# Antibody Fv designs against a Flavobacteriales four-helix bundle protein

The target is a four-helix bundle protein from Flavobacteriales.

Target sequence: MKTNIPNSLRYPPIYLKAMEILQLSRHAAYTFVDDLCGLQSDGKEHPGIYFTGDMVQQSVSLGPEILKAEGQTFSEDKRHYAHRVRRLTKLLVATCERIEHSPVQSKDFLQMLKKELKLFKKLQRTWLLTL

Starting Fv, numbered sequentially along each chain: VH: QVQLVQSGAEVKKPGASVKVSCKASGYSFGAFGMSWVRQAPGQGLEWMGVILDGGNTQYAQKLQGRVTMTTDTSTSTAYMELRSLRSDDTAVYYCARNALGAFDVWGQGTTVTVSS VL: DIQMTQSPSSLSASVGDRVTITCRASEDVDTLLSWYQQKPGKAPKLLIYAADELETGVPSRFSGSGSGTDFTLTISSLQPEDFATYYCQQNWDGATFGQGTKLEIK

A model of the two together, with the target as the first chain:
Amino acid sequence: MKTNIPNSLRYPPIYLKAMEILQLSRHAAYTFVDDLCGLQSDGKEHPGIYFTGDMVQQSVSLGPEILKAEGQTFSEDKRHYAHRVRRLTKLLVATCERIEHSPVQSKDFLQMLKKELKLFKKLQRTWLLTL
Amino acid sequence: QVQLVQSGAEVKKPGASVKVSCKASGYSFGAFGMSWVRQAPGQGLEWMGVILDGGNTQYAQKLQGRVTMTTDTSTSTAYMELRSLRSDDTAVYYCARNALGAFDVWGQGTTVTVSS
Amino acid sequence: DIQMTQSPSSLSASVGDRVTITCRASEDVDTLLSWYQQKPGKAPKLLIYAADELETGVPSRFSGSGSGTDFTLTISSLQPEDFATYYCQQNWDGATFGQGTKLEIK
Repeated sequence: MKTNIPNSLRYPPIYLKAMEILQLSRHAAYTFVDDLCGLQSDGKEHPGIYFTGDMVQQSVSLGPEILKAEGQTFSEDKRHYAHRVRRLTKLLVATCERIEHSPVQSKDFLQMLKKELKLFKKLQRTWLLTL
Repeated sequence: QVQLVQSGAEVKKPGASVKVSCKASGYSFGAFGMSWVRQAPGQGLEWMGVILDGGNTQYAQKLQGRVTMTTDTSTSTAYMELRSLRSDDTAVYYCARNALGAFDVWGQGTTVTVSS
Repeated sequence: DIQMTQSPSSLSASVGDRVTITCRASEDVDTLLSWYQQKPGKAPKLLIYAADELETGVPSRFSGSGSGTDFTLTISSLQPEDFATYYCQQNWDGATFGQGTKLEIK
């Protein structure tokens, strides 16, 4: 049997938080696509659709990069992957700012995602110290 | 506008099980996890666990093996089931929307009384 | 598990007073700490998250500070509606609440 090993000691706490970010990003993306998916009067899609795709892809990458960092033996390698997680988080914040300038009606999801990213950045500081 | 509405009070015998529901409205249900917190009479708050989108869970160590948390996305409802009830499980049970471990929206609470 | 210890267990203060409640974690939780207010018969209400961030709609007389293991909730000028029990909660690994601080207003 391929077992699910549902024990918080098997996943670092930050990984579960990254899954919460991904969860929110996917649901926010559905609402942003609904707001932006219609053709504009000139027959073209709003560029915010592509920013929405970037948001989800950046969120999807957080968990795997955390696990890569945790899986390293040497501090230098751990720092390498932890730095990539920090860069992804910065990119994700920037992507949220670009979507904020798009005509999305449901800005509540965007504000909540920004709040969660602020928490996640603080959580990363603790995580980096424990690597 | 964001609301969590819980099922009504329950009276149970030791050894029984209880399943409390928590219906969400005013937001996209799957966008956040749901935590469960209980409070025994005159006591403080005790976190029980969390369920995330896709069914991932984390339970408080002392409840591992006795608690199951589930969701039904089609009805925007979270459930918490506690088995093998004891008198010290008498408490008010809350659901709370989970935002990276901060609980920003709470249900009204469900009183569960376990009497011998 | 990470244990949270609040101090004091209870206090009395007058309207207009500055009130301070402290919380100590058994392990370093950085700034991953929240504060809640609970009035009798009601669900808790989030006041502060991430140690010092004020939740939307919470009066500015509430503030939080600290990092690591030592945290403080401050009410700068106590109001009659502030009598309640206050809880801290770490959110680094799962969640753990402090035992609560009951604030009574004279």

All structures and effects on binding described here come from computation, not experiment.

## 1. Heavy-chain A31L and light-chain A50L

The predicted grip of the heavy-chain A31L, light-chain A50L variant loosens sharply. Heavy-chain Ala31, in CDR-H1, rests against target His27 and Phe109, while light-chain Ala50 grazes target Leu119 and Lys122. The variant has no reliable pose. Either leucine may crowd a space that suits a methyl group.

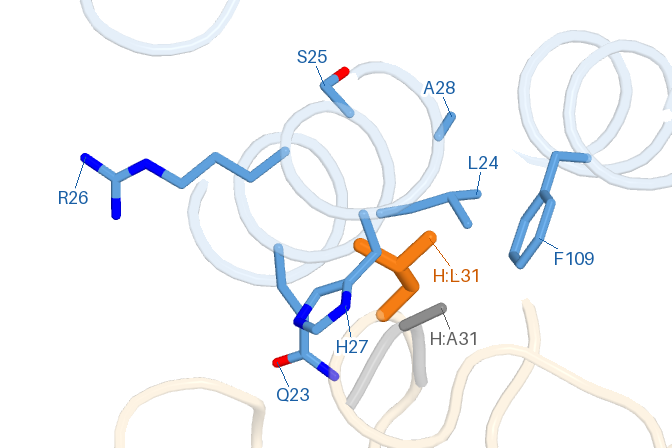
Heavy-chain A31L overlaid on the earlier pose near target His27 and Phe109, with the old side chain gray, the new one orange and target residues blue. Only one of the repeated predictions is pictured each time, with dashes for its possible hydrogen bonds; the discussion ignores those that don't recur across predictions.

## 2. Heavy-chain D53T and light-chain E55D

Were the binder to take on heavy-chain D53T and light-chain E55D, the predicted result would be a large loss of binding. Heavy-chain Asp53, in CDR-H2, lies against target Gln23 and forms a backbone hydrogen bond with it; light-chain Glu55 makes a salt bridge with target Lys115. One replacement removes a charge and the other shortens its reach, but no dependable pose emerges to show which matters.

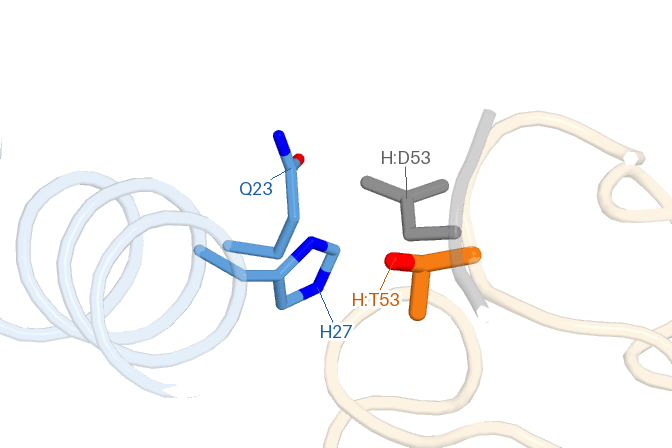
Heavy-chain D53T beside target Gln23 and His27.

## 3. Heavy-chain D53Q

Think of heavy-chain D53Q as a major downgrade to predicted binding. This replacement alone leaves the pose uncertain. Glutamine is longer than aspartate and neutral, so the site by target Gln23 may need a short side chain, a negative charge or both.

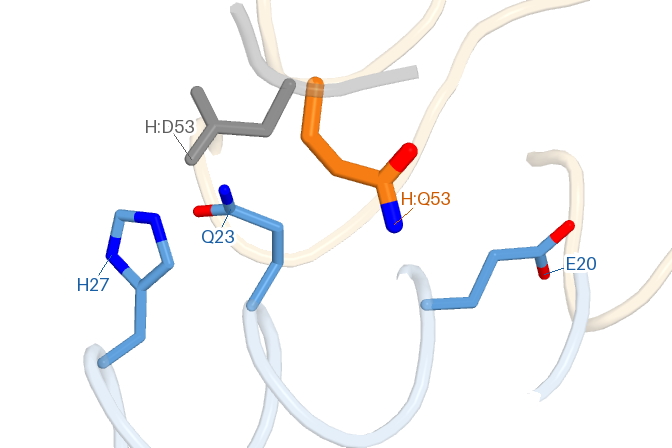
Heavy-chain D53Q near target Glu20, Gln23 and His27.

## 4. Heavy-chain F32L and L52I

Within the binder, the heavy-chain F32L and L52I replacements increase predicted affinity. Leu32 keeps the backbone hydrogen bond to target Gln23 but loses the phenylalanine's packing on target Leu24 and Met112. Ile52 stays against target Glu20 and leaves Met19.

CDR-H3 also changes partners. Heavy-chain Asn98 and Leu100 lose their hydrogen bonds to target Glu20, and Leu100 trades packing on target Lys17 for Lys115, gaining a backbone hydrogen bond to Glu116. This reseating may explain the gain, though neither replacement can be credited alone. Both carry forward in the best design so far.

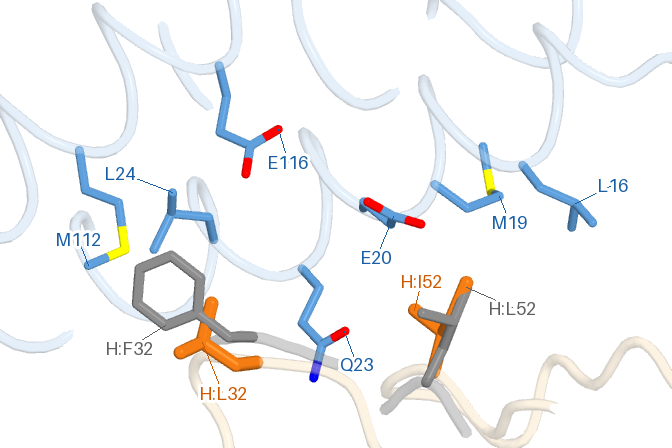
Heavy-chain F32L and L52I among target residues including Glu20, Gln23, Leu24 and Met112.

## 5. Heavy-chain A31F

The modelled grip of the heavy-chain A31F variant loosens greatly. An aromatic ring might seem a good partner for target His27 and Phe109, yet no trustworthy pose results. As with the leucine in design 1, the likely explanation is too little room where alanine fits.

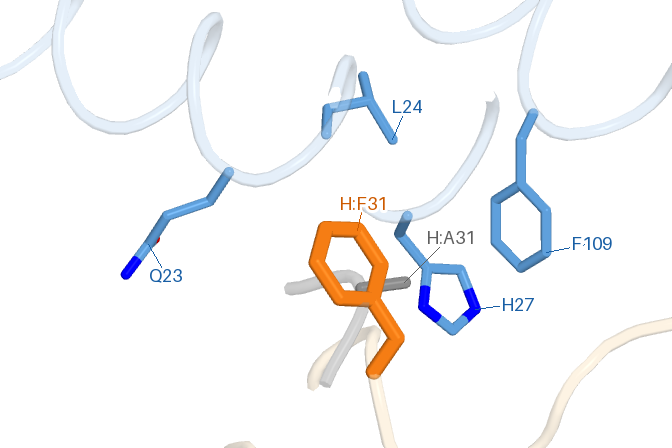
Heavy-chain A31F next to target Gln23, Leu24, His27 and Phe109.

## 6. Heavy-chain G30S and light-chain D93M

Adopting heavy-chain G30S and light-chain D93M would bring a steep loss of predicted binding. Heavy-chain Gly30 hydrogen-bonds through its backbone to target Gln23, and light-chain Asp93 lies on target Pro13. The variant cannot be placed with confidence. Serine may disfavor a loop shape that glycine allows, although methionine could equally be responsible.

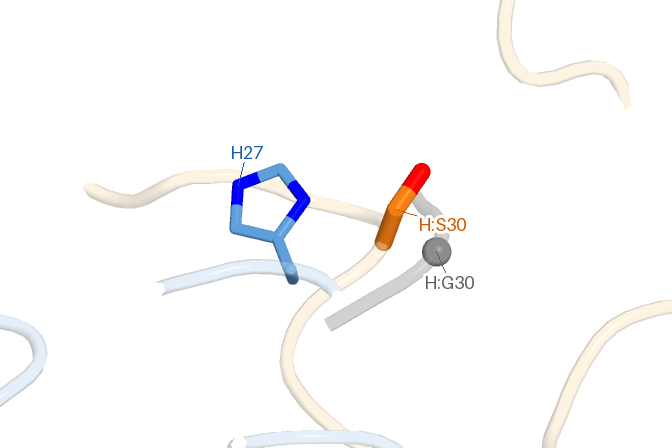
Heavy-chain G30S beside target His27.

## 7. Light-chain D28E and D93Y

Think of light-chain D28E and D93Y as a downgrade to computed binding. Light-chain Asp28 only brushes target Thr126, while Asp93, in CDR-L3, meets target Pro13. The new contacts are uncertain. This design and design 6 both put a larger, neutral residue at position 93, which hints that aspartate suits it, but neither isolates that replacement.

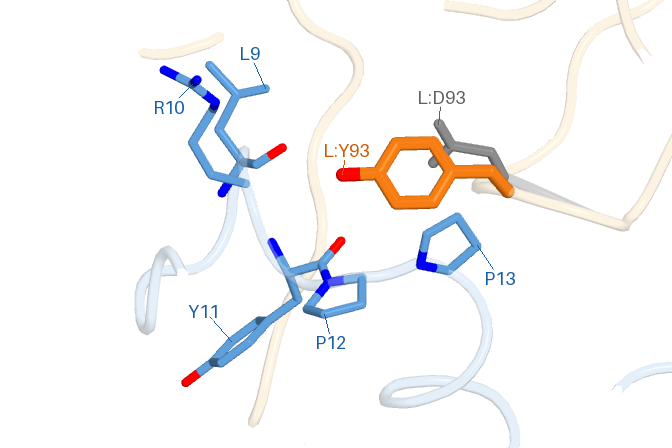
Light-chain D93Y overlaid on the earlier pose, by the target stretch from Leu9 to Pro13.

## 8. Heavy-chain I52N

The heavy-chain I52N replacement greatly decreases the binder's predicted affinity. Ile52 packs against target Glu20, whereas the asparagine variant has no convincing pose. Leucine and isoleucine both serve here, suggesting that a nonpolar side chain is needed to cover this part of the helix or to support CDR-H2.

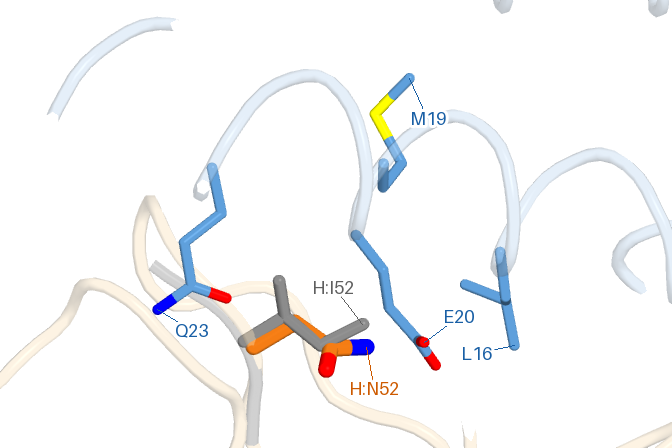
Heavy-chain I52N overlaid on the earlier pose near target Leu16, Met19, Glu20 and Gln23.

## 9. Heavy-chain D53R and A99V

With heavy-chain D53R and A99V, the predicted grip on the target becomes much looser. Arginine puts a long, positive side chain where Asp53 meets target Gln23, and valine enlarges Ala99, which only skims target Glu116. No reliable pose is found. Given design 3, losing the aspartate is a plausible cause, and valine's own effect is unknown.

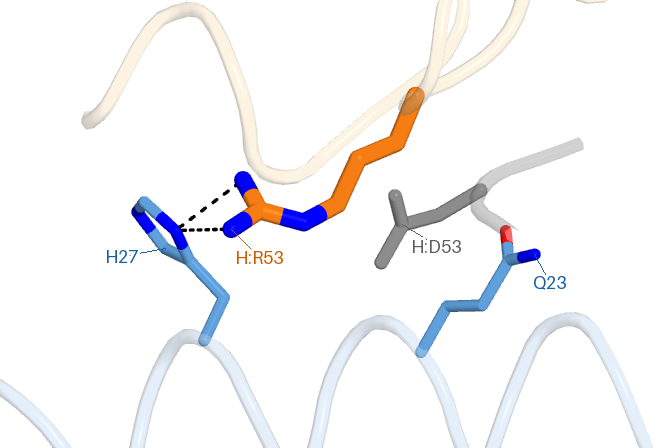
Heavy-chain D53R beside target Gln23 and His27.

## 10. Heavy-chain L32Y and I52L

Were the binder to take on heavy-chain L32Y and I52L, the expected result would be far weaker binding. In the best design so far, Leu32 makes a backbone hydrogen bond to target Gln23 and Ile52 rests on target Glu20; the variant's placement is unresolved. Leu52 simply restores the starting residue, so suspicion falls more on tyrosine.

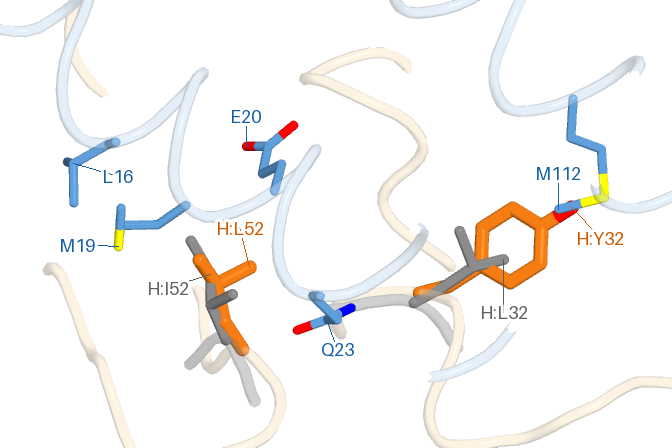
Heavy-chain L32Y and I52L near target Leu16, Met19, Glu20, Gln23 and Met112.

## 11. Heavy-chain A99Y

Think of heavy-chain A99Y as a major upgrade to predicted binding. Alanine scarcely reaches target Glu116, but tyrosine packs against both Glu116 and Met112, apparently filling unused space beside CDR-H3. Heavy-chain Gly33 also gains a backbone hydrogen bond to target Gln23, and heavy-chain Asp53 a salt bridge with target Arg26. This becomes the best design so far.

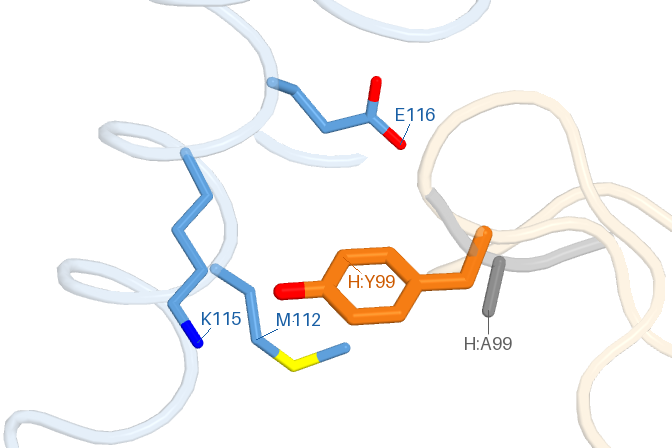
Heavy-chain A99Y against target Met112, Lys115 and Glu116.

## 12. Heavy-chain L32Y

Made alone, the heavy-chain L32Y replacement sharply decreases modelled affinity. In the Tyr99 background, Leu32 packs on target Leu24 and Met112. Tyrosine retains Met112 and the backbone hydrogen bond to target Gln23, but loses Leu24. Since the starting phenylalanine reaches both nonpolar residues, the added hydroxyl may be what fits poorly.

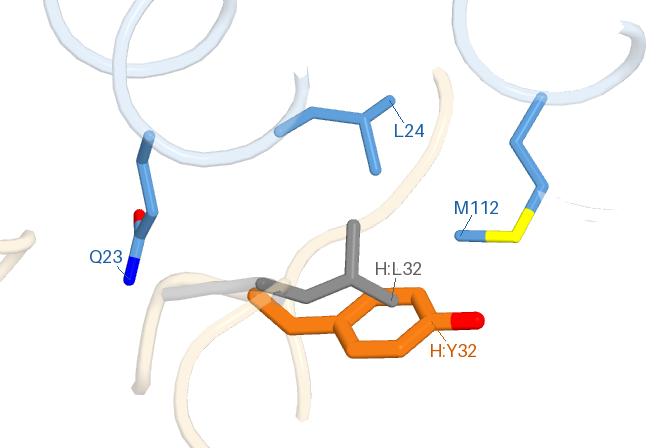
Heavy-chain L32Y with target Gln23, Leu24 and Met112.

## 13. Heavy-chain Y99F

The predicted grip of the heavy-chain Y99F variant neither tightens nor loosens appreciably. Phenylalanine packs on target Met112 and Glu116 just as tyrosine does, which suggests that the ring supplies most of the benefit. Tyr99 stays.

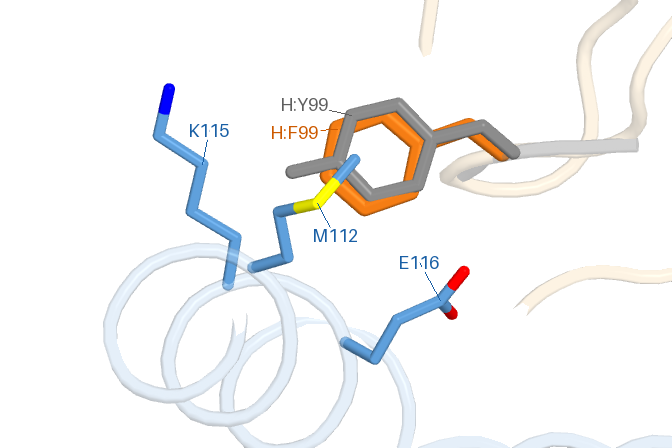
Heavy-chain Y99F against target Met112, Lys115 and Glu116.

## 14. Heavy-chain N56S and Y59T

Taking on heavy-chain N56S and Y59T would leave computed binding about the same. Asparagine and serine at position 56 both just graze target Met19, and neither residue at 59 has a lasting target contact. This end of CDR-H2 seems peripheral, and the replacements are not kept.

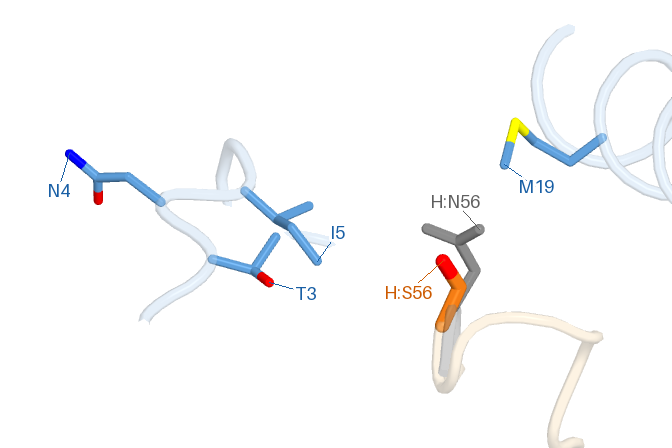
Heavy-chain N56S near target Thr3, Asn4, Ile5 and Met19.

## 15. Heavy-chain G101S and light-chain T31V

Think of heavy-chain G101S and light-chain T31V as an upgrade to predicted binding. Heavy-chain Gly101 only skims target Leu119, whereas serine offers a hydroxyl and hydrogen-bonds to target Lys17. Light-chain Val31 lightly touches target Leu123 as well as the Leu119 that threonine grazes, a nonpolar setting that should suit valine.

Elsewhere, heavy-chain Asp53 gains a hydrogen bond to target His27, heavy-chain Tyr99 gains one to the target Met112 backbone, and light-chain Asp52 forms a salt bridge with target Lys122. Heavy-chain Leu32 and Gly33 lose their backbone hydrogen bonds to target Gln23, and heavy-chain Ile52 loses contact with target Leu16. The gain cannot be split between the replacements, and both enter the best design so far.

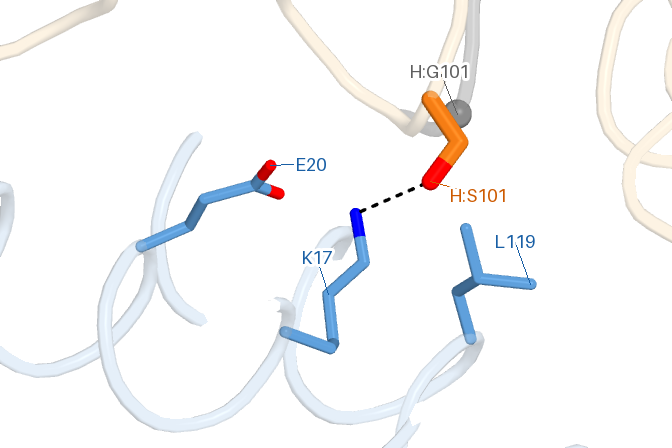
Heavy-chain G101S near target Lys17, Glu20 and Leu119.

## 16. Light-chain E53D

The light-chain E53D replacement barely alters the binder's predicted affinity. Aspartate preserves glutamate's salt bridges with target Lys118 and Lys122, perhaps because the flexible lysines can reach either acid. Light-chain Ala50 adds a backbone hydrogen bond to target Lys122, without evident benefit. Glu53 stays.

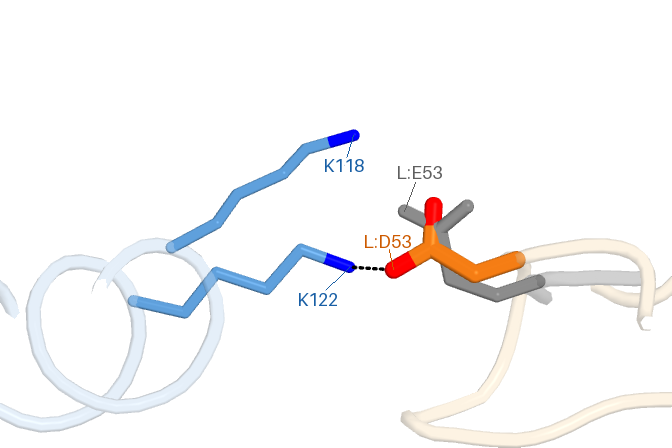
Light-chain E53D with target Lys118 and Lys122.

## What the predictions favor

Design 15 is the best overall, with a confidently modelled interface and much stronger predicted binding than the start. It carries heavy-chain F32L, L52I, A99Y and G101S, and light-chain T31V.

Final sequence: VH: QVQLVQSGAEVKKPGASVKVSCKASGYSFGALGMSWVRQAPGQGLEWMGVIIDGGNTQYAQKLQGRVTMTTDTSTSTAYMELRSLRSDDTAVYYCARNYLSAFDVWGQGTTVTVSS VL: DIQMTQSPSSLSASVGDRVTITCRASEDVDVLLSWYQQKPGKAPKLLIYAADELETGVPSRFSGSGSGTDFTLTISSLQPEDFATYYCQQNWDGATFGQGTKLEIK

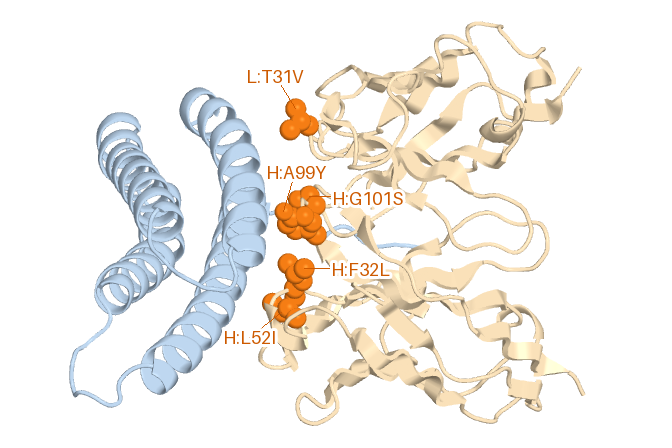
The final complex, with the target pale blue, the binder pale orange and side chains that differ from the start as orange spheres.

The predictions favor an aromatic ring at heavy-chain 99 against target Met112 and Glu116, the clearest single gain, with heavy-chain Leu100 alongside on target Lys115 and Glu116. Around target Gln23, His27 and Phe109, they favor keeping heavy-chain Ser28, Gly30 and Ala31 small and retaining heavy-chain Asp53. Heavy-chain 32, by target Met112, and heavy-chain 52 do best as leucine and isoleucine. Heavy-chain Ser101, which reaches target Lys17, is favored together with light-chain Val31.

On the light chain, the favored design has acids at 52 and 53 facing the target's Lys118 and Lys122 patch, with either length acceptable at 53. Light-chain Leu32 covers target Leu119 and Leu123, light-chain Asp30 hydrogen-bonds to target Thr126, and light-chain Trp92 rests on target Pro13, although these three binder positions are never varied.

The predictions argue against bulk at heavy-chain 31, tyrosine at heavy-chain 32, asparagine at heavy-chain 52 and giving up heavy-chain Asp53. Larger neutral residues at light-chain 93 also look unpromising, though that evidence comes only from paired replacements.